# Substitutions in a nanobody directed at a RelE/ParE family toxin

The modelled nanobody covered the N-terminal strand and neighbouring helices of a type II toxin-antitoxin RelE/ParE family toxin from Bacteroidota, a surface where leucines and a tyrosine lay among lysines.

Target sequence: MEIIYKKRFLKDLKSIPAKAQLAIKSVLDSLRNSDSLETANVDYLKMEGQRPGGNYYRIRIGQYRMGIEYVHPDLVVIMVAVRGGFYNAFPPK

Starting nanobody: EVQLVESGGGLVQPGGSLTLSCAASGFTFSDQYMAWYRQAPGKKRELVAGIFPVGWTFYMDSVKGRFTISRDNAKNSVYLQMNSLRAEDTAVYYCATGEDYDETRNPDDYDLWGQGTLVTVSS

Co-folded model of the target and the binder:
Amino acid sequence: MEIIYKKRFLKDLKSIPAKAQLAIKSVLDSLRNSDSLETANVDYLKMEGQRPGGNYYRIRIGQYRMGIEYVHPDLVVIMVAVRGGFYNAFPPK
Amino acid sequence: EVQLVESGGGLVQPGGSLTLSCAASGFTFSDQYMAWYRQAPGKKRELVAGIFPVGWTFYMDSVKGRFTISRDNAKNSVYLQMNSLRAEDTAVYYCATGEDYDETRNPDDYDLWGQGTLVTVSS
């Protein structure tokens, strides 16, 4: 599966502890090696409260949430944050 | 102006080695995810390897252990060392970077690609 990384995600990642970075990397490996989000064996959920036809999902990674936009076969990694701060910023307005 | 320029392609025998280079200009290279893609005749373009600003590397399964991606921020360059080459590695190889997404841009406008460099693995 092809993955596009937003600058926000790359910036967020620099401030995340090394143990959590390894867990996030494992999730990205699973996504890349899969044909679809549904087959990647990741803990994903489609975001509630978004516009009709919205394609924003979050992936749970321990205490962290990774925000993505997914339209098969394209997956965009938008941000990553601790659970409490994540839902204040995602999905994008 | 933002550019990616690949070089180092050529004809090589099976089991041989080749080093591809990609020179970047016009952006802050050290902050970008960089990737190599390839496209064989009649096939879709596929991700070969990627490297993050934080130093993580990713490889597709078929090249894992044979190919190595690296970056040199002082030269604004990314490299692909290809060892133990096989006929199935024959393709045009492209350097690419991910761009920021925003609501006003077409997704195709986010990908910056080089012109490609041809690698032919043939006896």

All structures and outcomes came from computer models assessed at the interface, and none was measured. Each mutant was built on and compared with the template, the best design up to that point. Numbering is sequential along each chain.

## Y33I/Y101V

Binder Tyr33 (CDR1) grazed target Leu10, and binder Tyr101 (CDR3) made a backbone hydrogen bond to target Lys6. The Y33I/Y101V mutant was predicted to be a much worse binder than the template. It could not be placed reliably on the target, so contacts did not explain the loss.

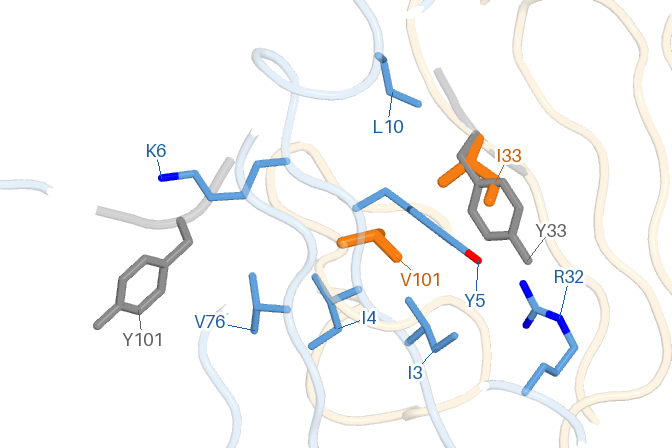
Y33I/Y101V laid onto the template's pose, with old side chains gray, new ones orange and target residues, including Tyr5, Lys6 and Leu10, blue. In every panel, a dashed line is a polar contact in that particular model; the text goes by what most predictions agree on, which may be fewer bonds.

## W56Y

Binder Trp56 (CDR2) lay against the target helices at Leu13, Gln21, Lys25 and Leu28. W56Y greatly weakened the predicted interaction. No dependable pose emerged; the smaller ring may have covered too little of this patch.

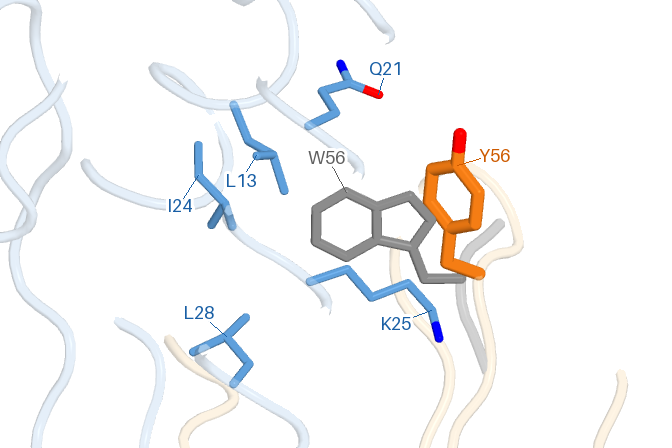
W56Y laid onto the template's pose, near target Leu13, Gln21, Lys25 and Leu28.

## F52N

Binder Phe52 (CDR2) rested on target Tyr5 and Leu10. The F52N form was expected to grip the target far less tightly. Its placement was uncertain, but a small amide presumably suited these hydrophobic neighbours poorly.

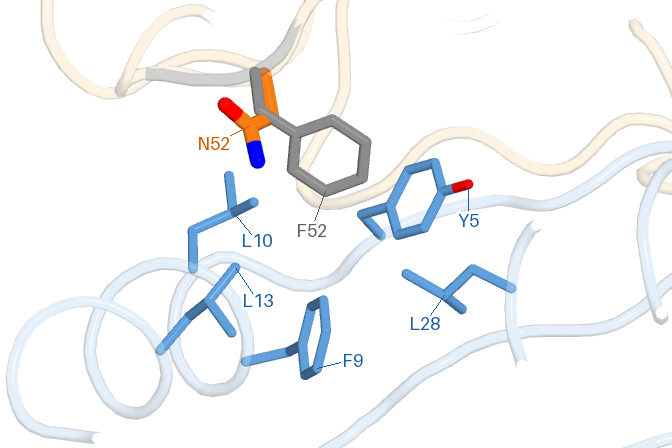
F52N laid onto the template's pose, near target Tyr5, Phe9 and Leu10.

## D102S/D109Y

In CDR3, Asp102 brushed target Lys6 and Asp109 had no consistent partner. In the model, D102S/D109Y left the nanobody binding more tightly, and it became the template. Ser102 formed a backbone-to-backbone hydrogen bond with target Tyr5, as did binder Asp100 with target Lys7, while binder Tyr109 and Tyr101 met target Ile4. The loop apparently fitted the strand better, though neither substitution could be credited alone.

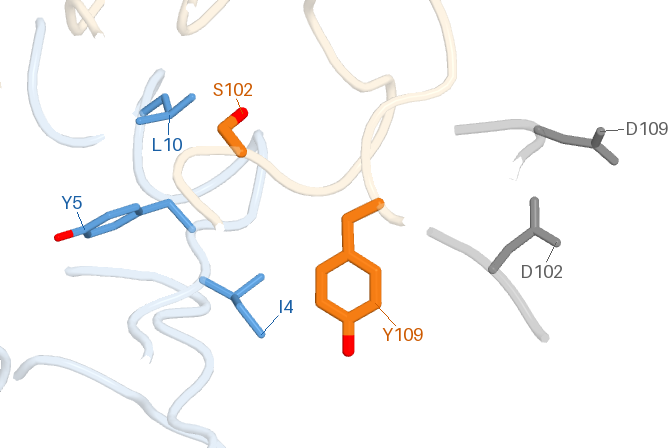
D102S/D109Y near target Ile4, Tyr5 and Leu10, with the old binder laid onto the new pose.

## P53Y/S102Y

Binder Pro53 (CDR2) sat against target Leu10, and Ser102 paired with the backbone of target Tyr5. P53Y/S102Y appeared to compromise predicted binding. Tyr53 contacted target Lys14 instead, and Tyr102 lost the pairing, only skimming target Ile3 and Ile4. Either change could have contributed.

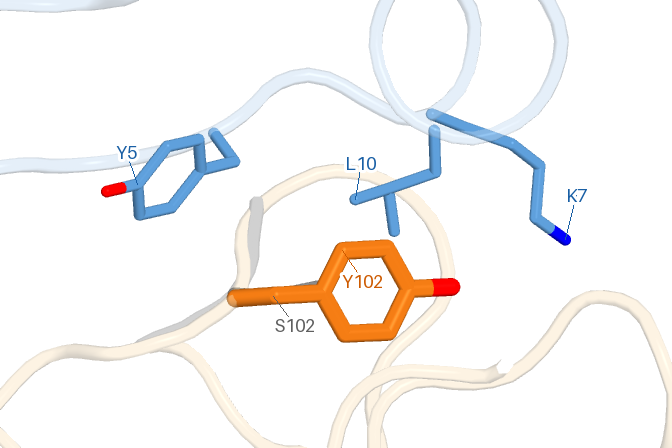
S102Y near target Tyr5, Lys7 and Leu10.

## F52L/W56K

Binder Phe52 covered target Tyr5 and Leu10, and Trp56 the helical patch. Introducing F52L/W56K gave a steep decline in computed binding. No reliable complex resulted; lost aromatic surface and a positive charge near target Lys25 were plausible causes.

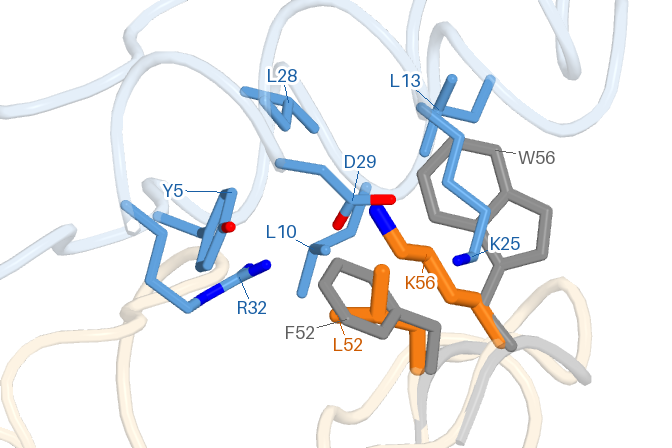
F52L/W56K laid onto the template's pose, near target Tyr5, Leu10, Lys25 and Leu28.

## W56N

Asparagine replaced the binder indole that lay on target Leu13, Gln21, Lys25 and Leu28. The mutant was modelled as a far worse binder than the template. It had no well-defined pose, perhaps because a short polar side chain could not span the patch.

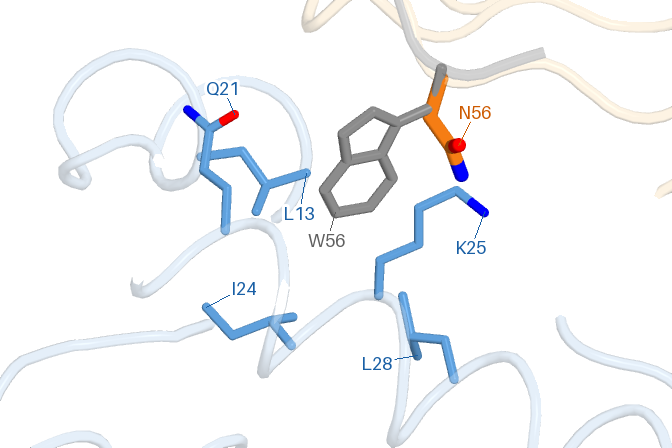
W56N laid onto the template's pose, near target Leu13, Ile24 and Leu28.

## E103S

Binder Glu103 (CDR3) touched target Tyr5 and formed a salt bridge with target Arg32. E103S strengthened the predicted interaction and was carried forward. Ser103 hydrogen-bonded to target Glu2, and binder Trp56 also reached target Ile24. Removing a negative charge near Glu2 may have outweighed the lost salt bridge.

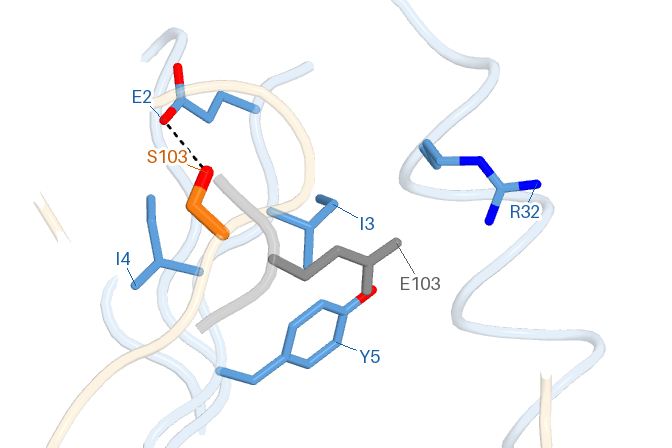
E103S near target Glu2, Tyr5 and Arg32.

## E99D

Binder Glu99 (CDR3) made marginal contact with target Lys7. The E99D form was predicted to grip about as tightly, and the template was kept. Asp99 formed a salt bridge with Lys7, a gain possibly offset by the cost of stripping water from both charges.

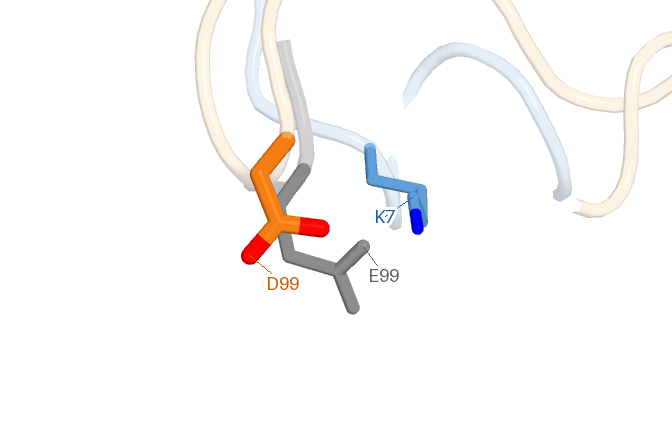
E99D beside target Lys7.

## P53I/N106S

Binder Pro53 now lay against target Leu10 and Lys14, while Asn106 (CDR3) grazed target Glu2. P53I/N106S left the nanobody with much weaker modelled binding. Ile53 kept both partners and Ser106 gained a backbone hydrogen bond to Glu2, so the contacts did not account for the drop.

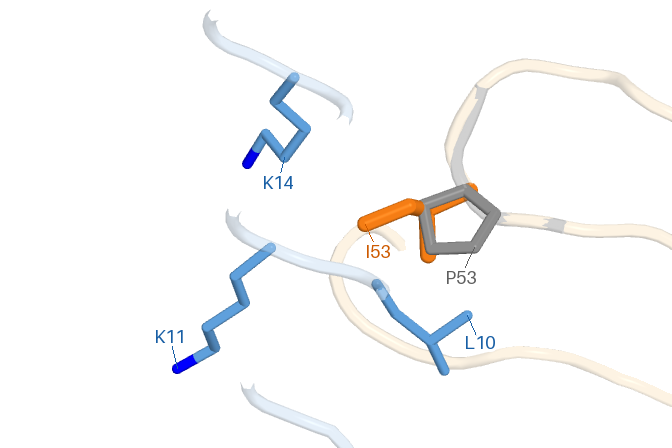
P53I near target Leu10, Lys11 and Lys14.

## P53I/Y101V

Binder Pro53 touched target Leu10 and Lys14, and binder Tyr101 touched target Ile4 and Lys6. P53I/Y101V appeared to compromise computed binding severely. Ile53 retained its partners, while Val101 shifted to target Tyr5, packing against it and pairing with its backbone. Binder Asp100 lost its backbone bond to target Lys7, and binder Phe58 its contact with target Arg32, suggesting a less favorable seating.

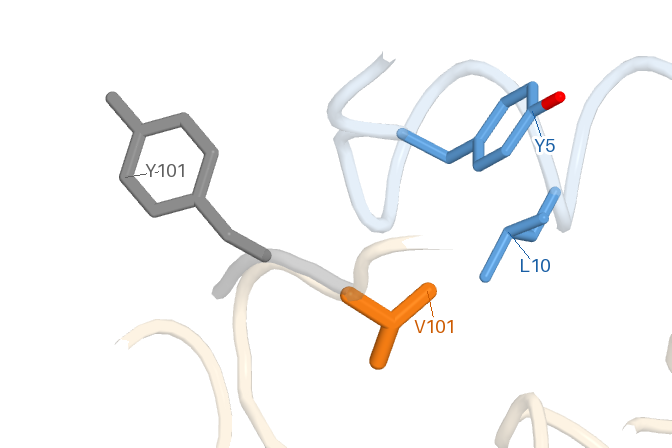
Y101V near target Tyr5 and Leu10, with the old binder laid onto the new pose.

## P53L/N106Q

Binder Pro53, on target Leu10 and Lys14, was again changed with Asn106, at the fringe of target Glu2. Introducing P53L/N106Q produced a large decline in predicted binding. Leu53 kept only Lys14, although Gln106 made a backbone hydrogen bond to Glu2 and, like binder Arg105, packed against it. Proline's rigid ring may have been holding CDR2 in shape.

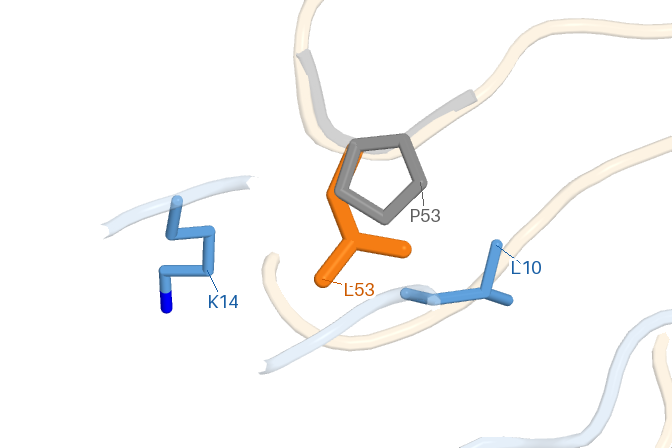
P53L near target Leu10 and Lys14.

## Y101W/N106Y

Binder Tyr101 rested on target Ile4 and Lys6, and Asn106 scarcely reached target Glu2. The Y101W/N106Y mutant was predicted to be a worse binder than the template. Trp101 added target Val76, and Tyr106 lay on Glu2 and hydrogen-bonded to target Asp74. Binder Thr104 and Arg105 also bonded to Glu2. These added contacts left the decline unexplained.

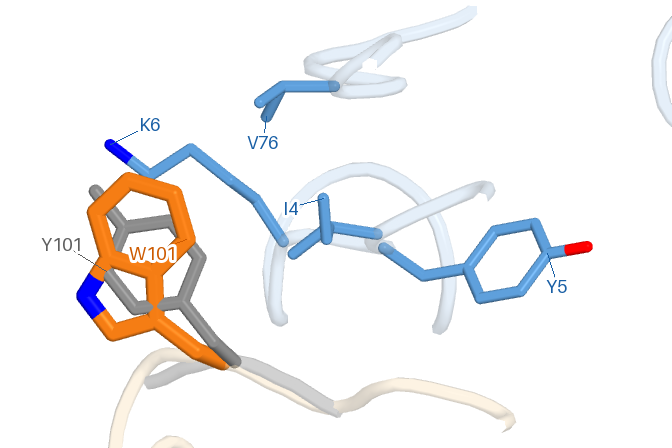
Y101W near target Ile4, Lys6 and Val76.

## W56Y on the updated template

Binder Trp56 now touched target Leu13, Gln21, Ile24, Lys25 and Leu28. W56Y weakened the modelled interaction. Tyr56 hydrogen-bonded to the target backbone at Gln21 and Leu22 but packed only against Gln21 and Lys25. Binder Phe52 picked up Leu13 and Leu28, which apparently did not make up for the indole's hydrophobic coverage.

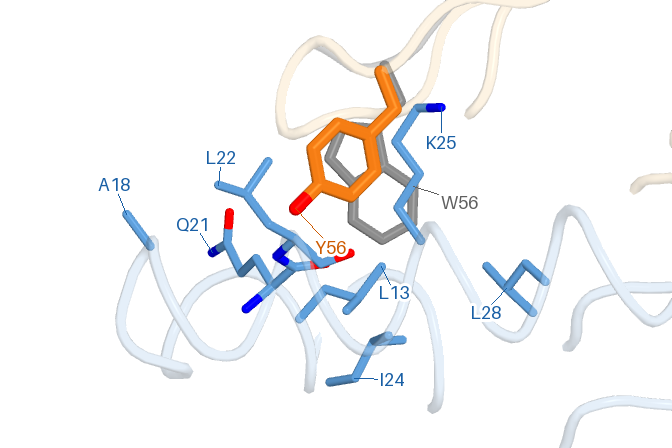
W56Y near target Leu13, Gln21, Leu22, Lys25 and Leu28.

## W56L/Y109T

Binder Trp56 spanned the helical patch, and Tyr109 lay on target Ile4. The W56L/Y109T form was expected to grip less tightly. Thr109 still met Ile4, but Leu56 reached only target Gln21 and Lys25. Binder Tyr33 and Phe52 gained contacts, while Asp31 and Pro53 lost some. Withdrawal from the target's leucines likely contributed.

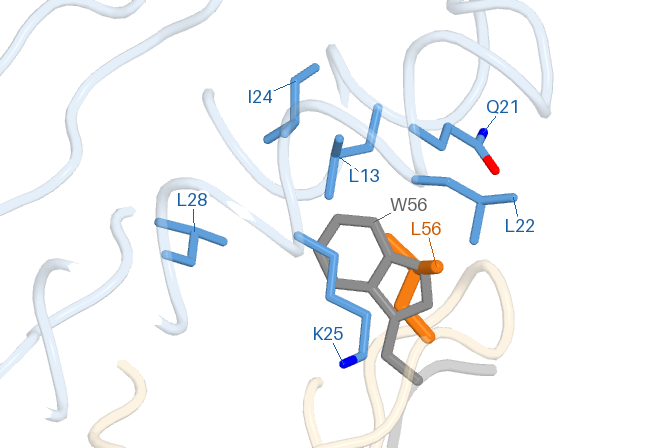
W56L near target Leu13, Gln21, Lys25 and Leu28.

## Y33M/D100E

Binder Tyr33 only brushed target Leu10, and Asp100 paired with the backbone of target Lys7. Y33M/D100E left the nanobody with tighter predicted binding, and it became the template. Met33 packed against target Tyr5 and Leu10, while Glu100 kept the pairing and added packing and a salt bridge with target Lys6. The flexibility of methionine and the reach of glutamate may together have outweighed lost contacts with target Ile24 and Arg32.

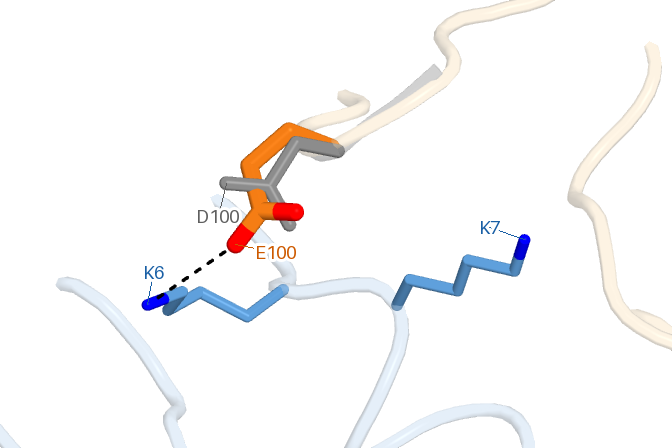
D100E near target Lys6 and Lys7.

## S102F

Binder Ser102 paired with the backbone of target Tyr5. S102F appeared neutral for computed binding and was not retained. Phe102 kept that bond and lay against target Tyr5, Lys7 and Leu10, while binder Gln32 hydrogen-bonded to Lys7. The backbone seemed to matter more here than side-chain bulk.

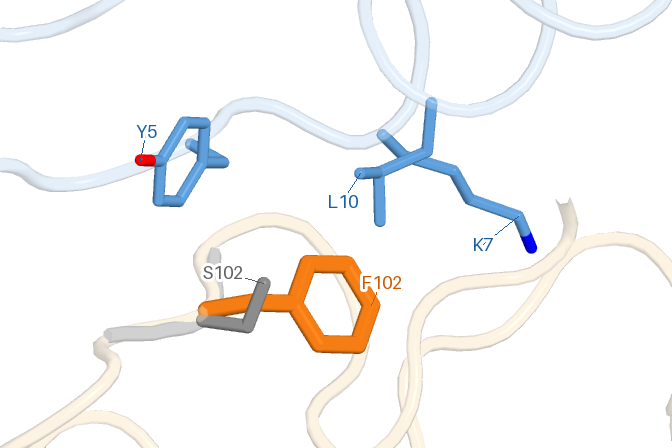
S102F near target Tyr5, Lys7 and Leu10.

## Y33M/D100E/D102S/E103S/D109Y

The best design combined these substitutions and was predicted to bind far better than the starting nanobody.

Final nanobody: EVQLVESGGGLVQPGGSLTLSCAASGFTFSDQMMAWYRQAPGKKRELVAGIFPVGWTFYMDSVKGRFTISRDNAKNSVYLQMNSLRAEDTAVYYCATGEEYSSTRNPDYYDLWGQGTLVTVSS

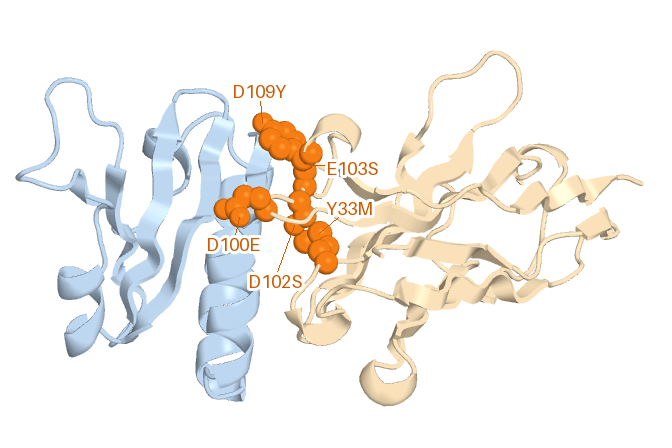
The final complex, with the target pale blue, the binder pale orange and side chains that differ from the start as orange spheres.

## What the predictions favored

On the target's helices, the predictions favored large aromatic binder residues: Trp56 over target Leu13, Gln21, Lys25 and Leu28, and Phe52 over target Tyr5 and Leu10. Binder Met33, Pro53 and Val54 extended this hydrophobic cover, with Asp31 forming a salt bridge to target Lys14.

Along the strand, they favored CDR3 backbone pairing, from positions 100 and 102 to target Lys7 and Tyr5. The preferred side chains were tyrosines at 101 and 109 over target Ile4, glutamate at 100 beside target Lys6, and a small, neutral hydrogen-bonding residue at 103 beside target Glu2.

The predictions argued against shrinking Trp56, making position 52 small and polar, or keeping glutamate at 103. Every mutant that replaced Pro53, Tyr101 or Asn106 also fared worse, although none of these was changed alone. Extra contacts or salt bridges did not by themselves ensure tighter predicted binding.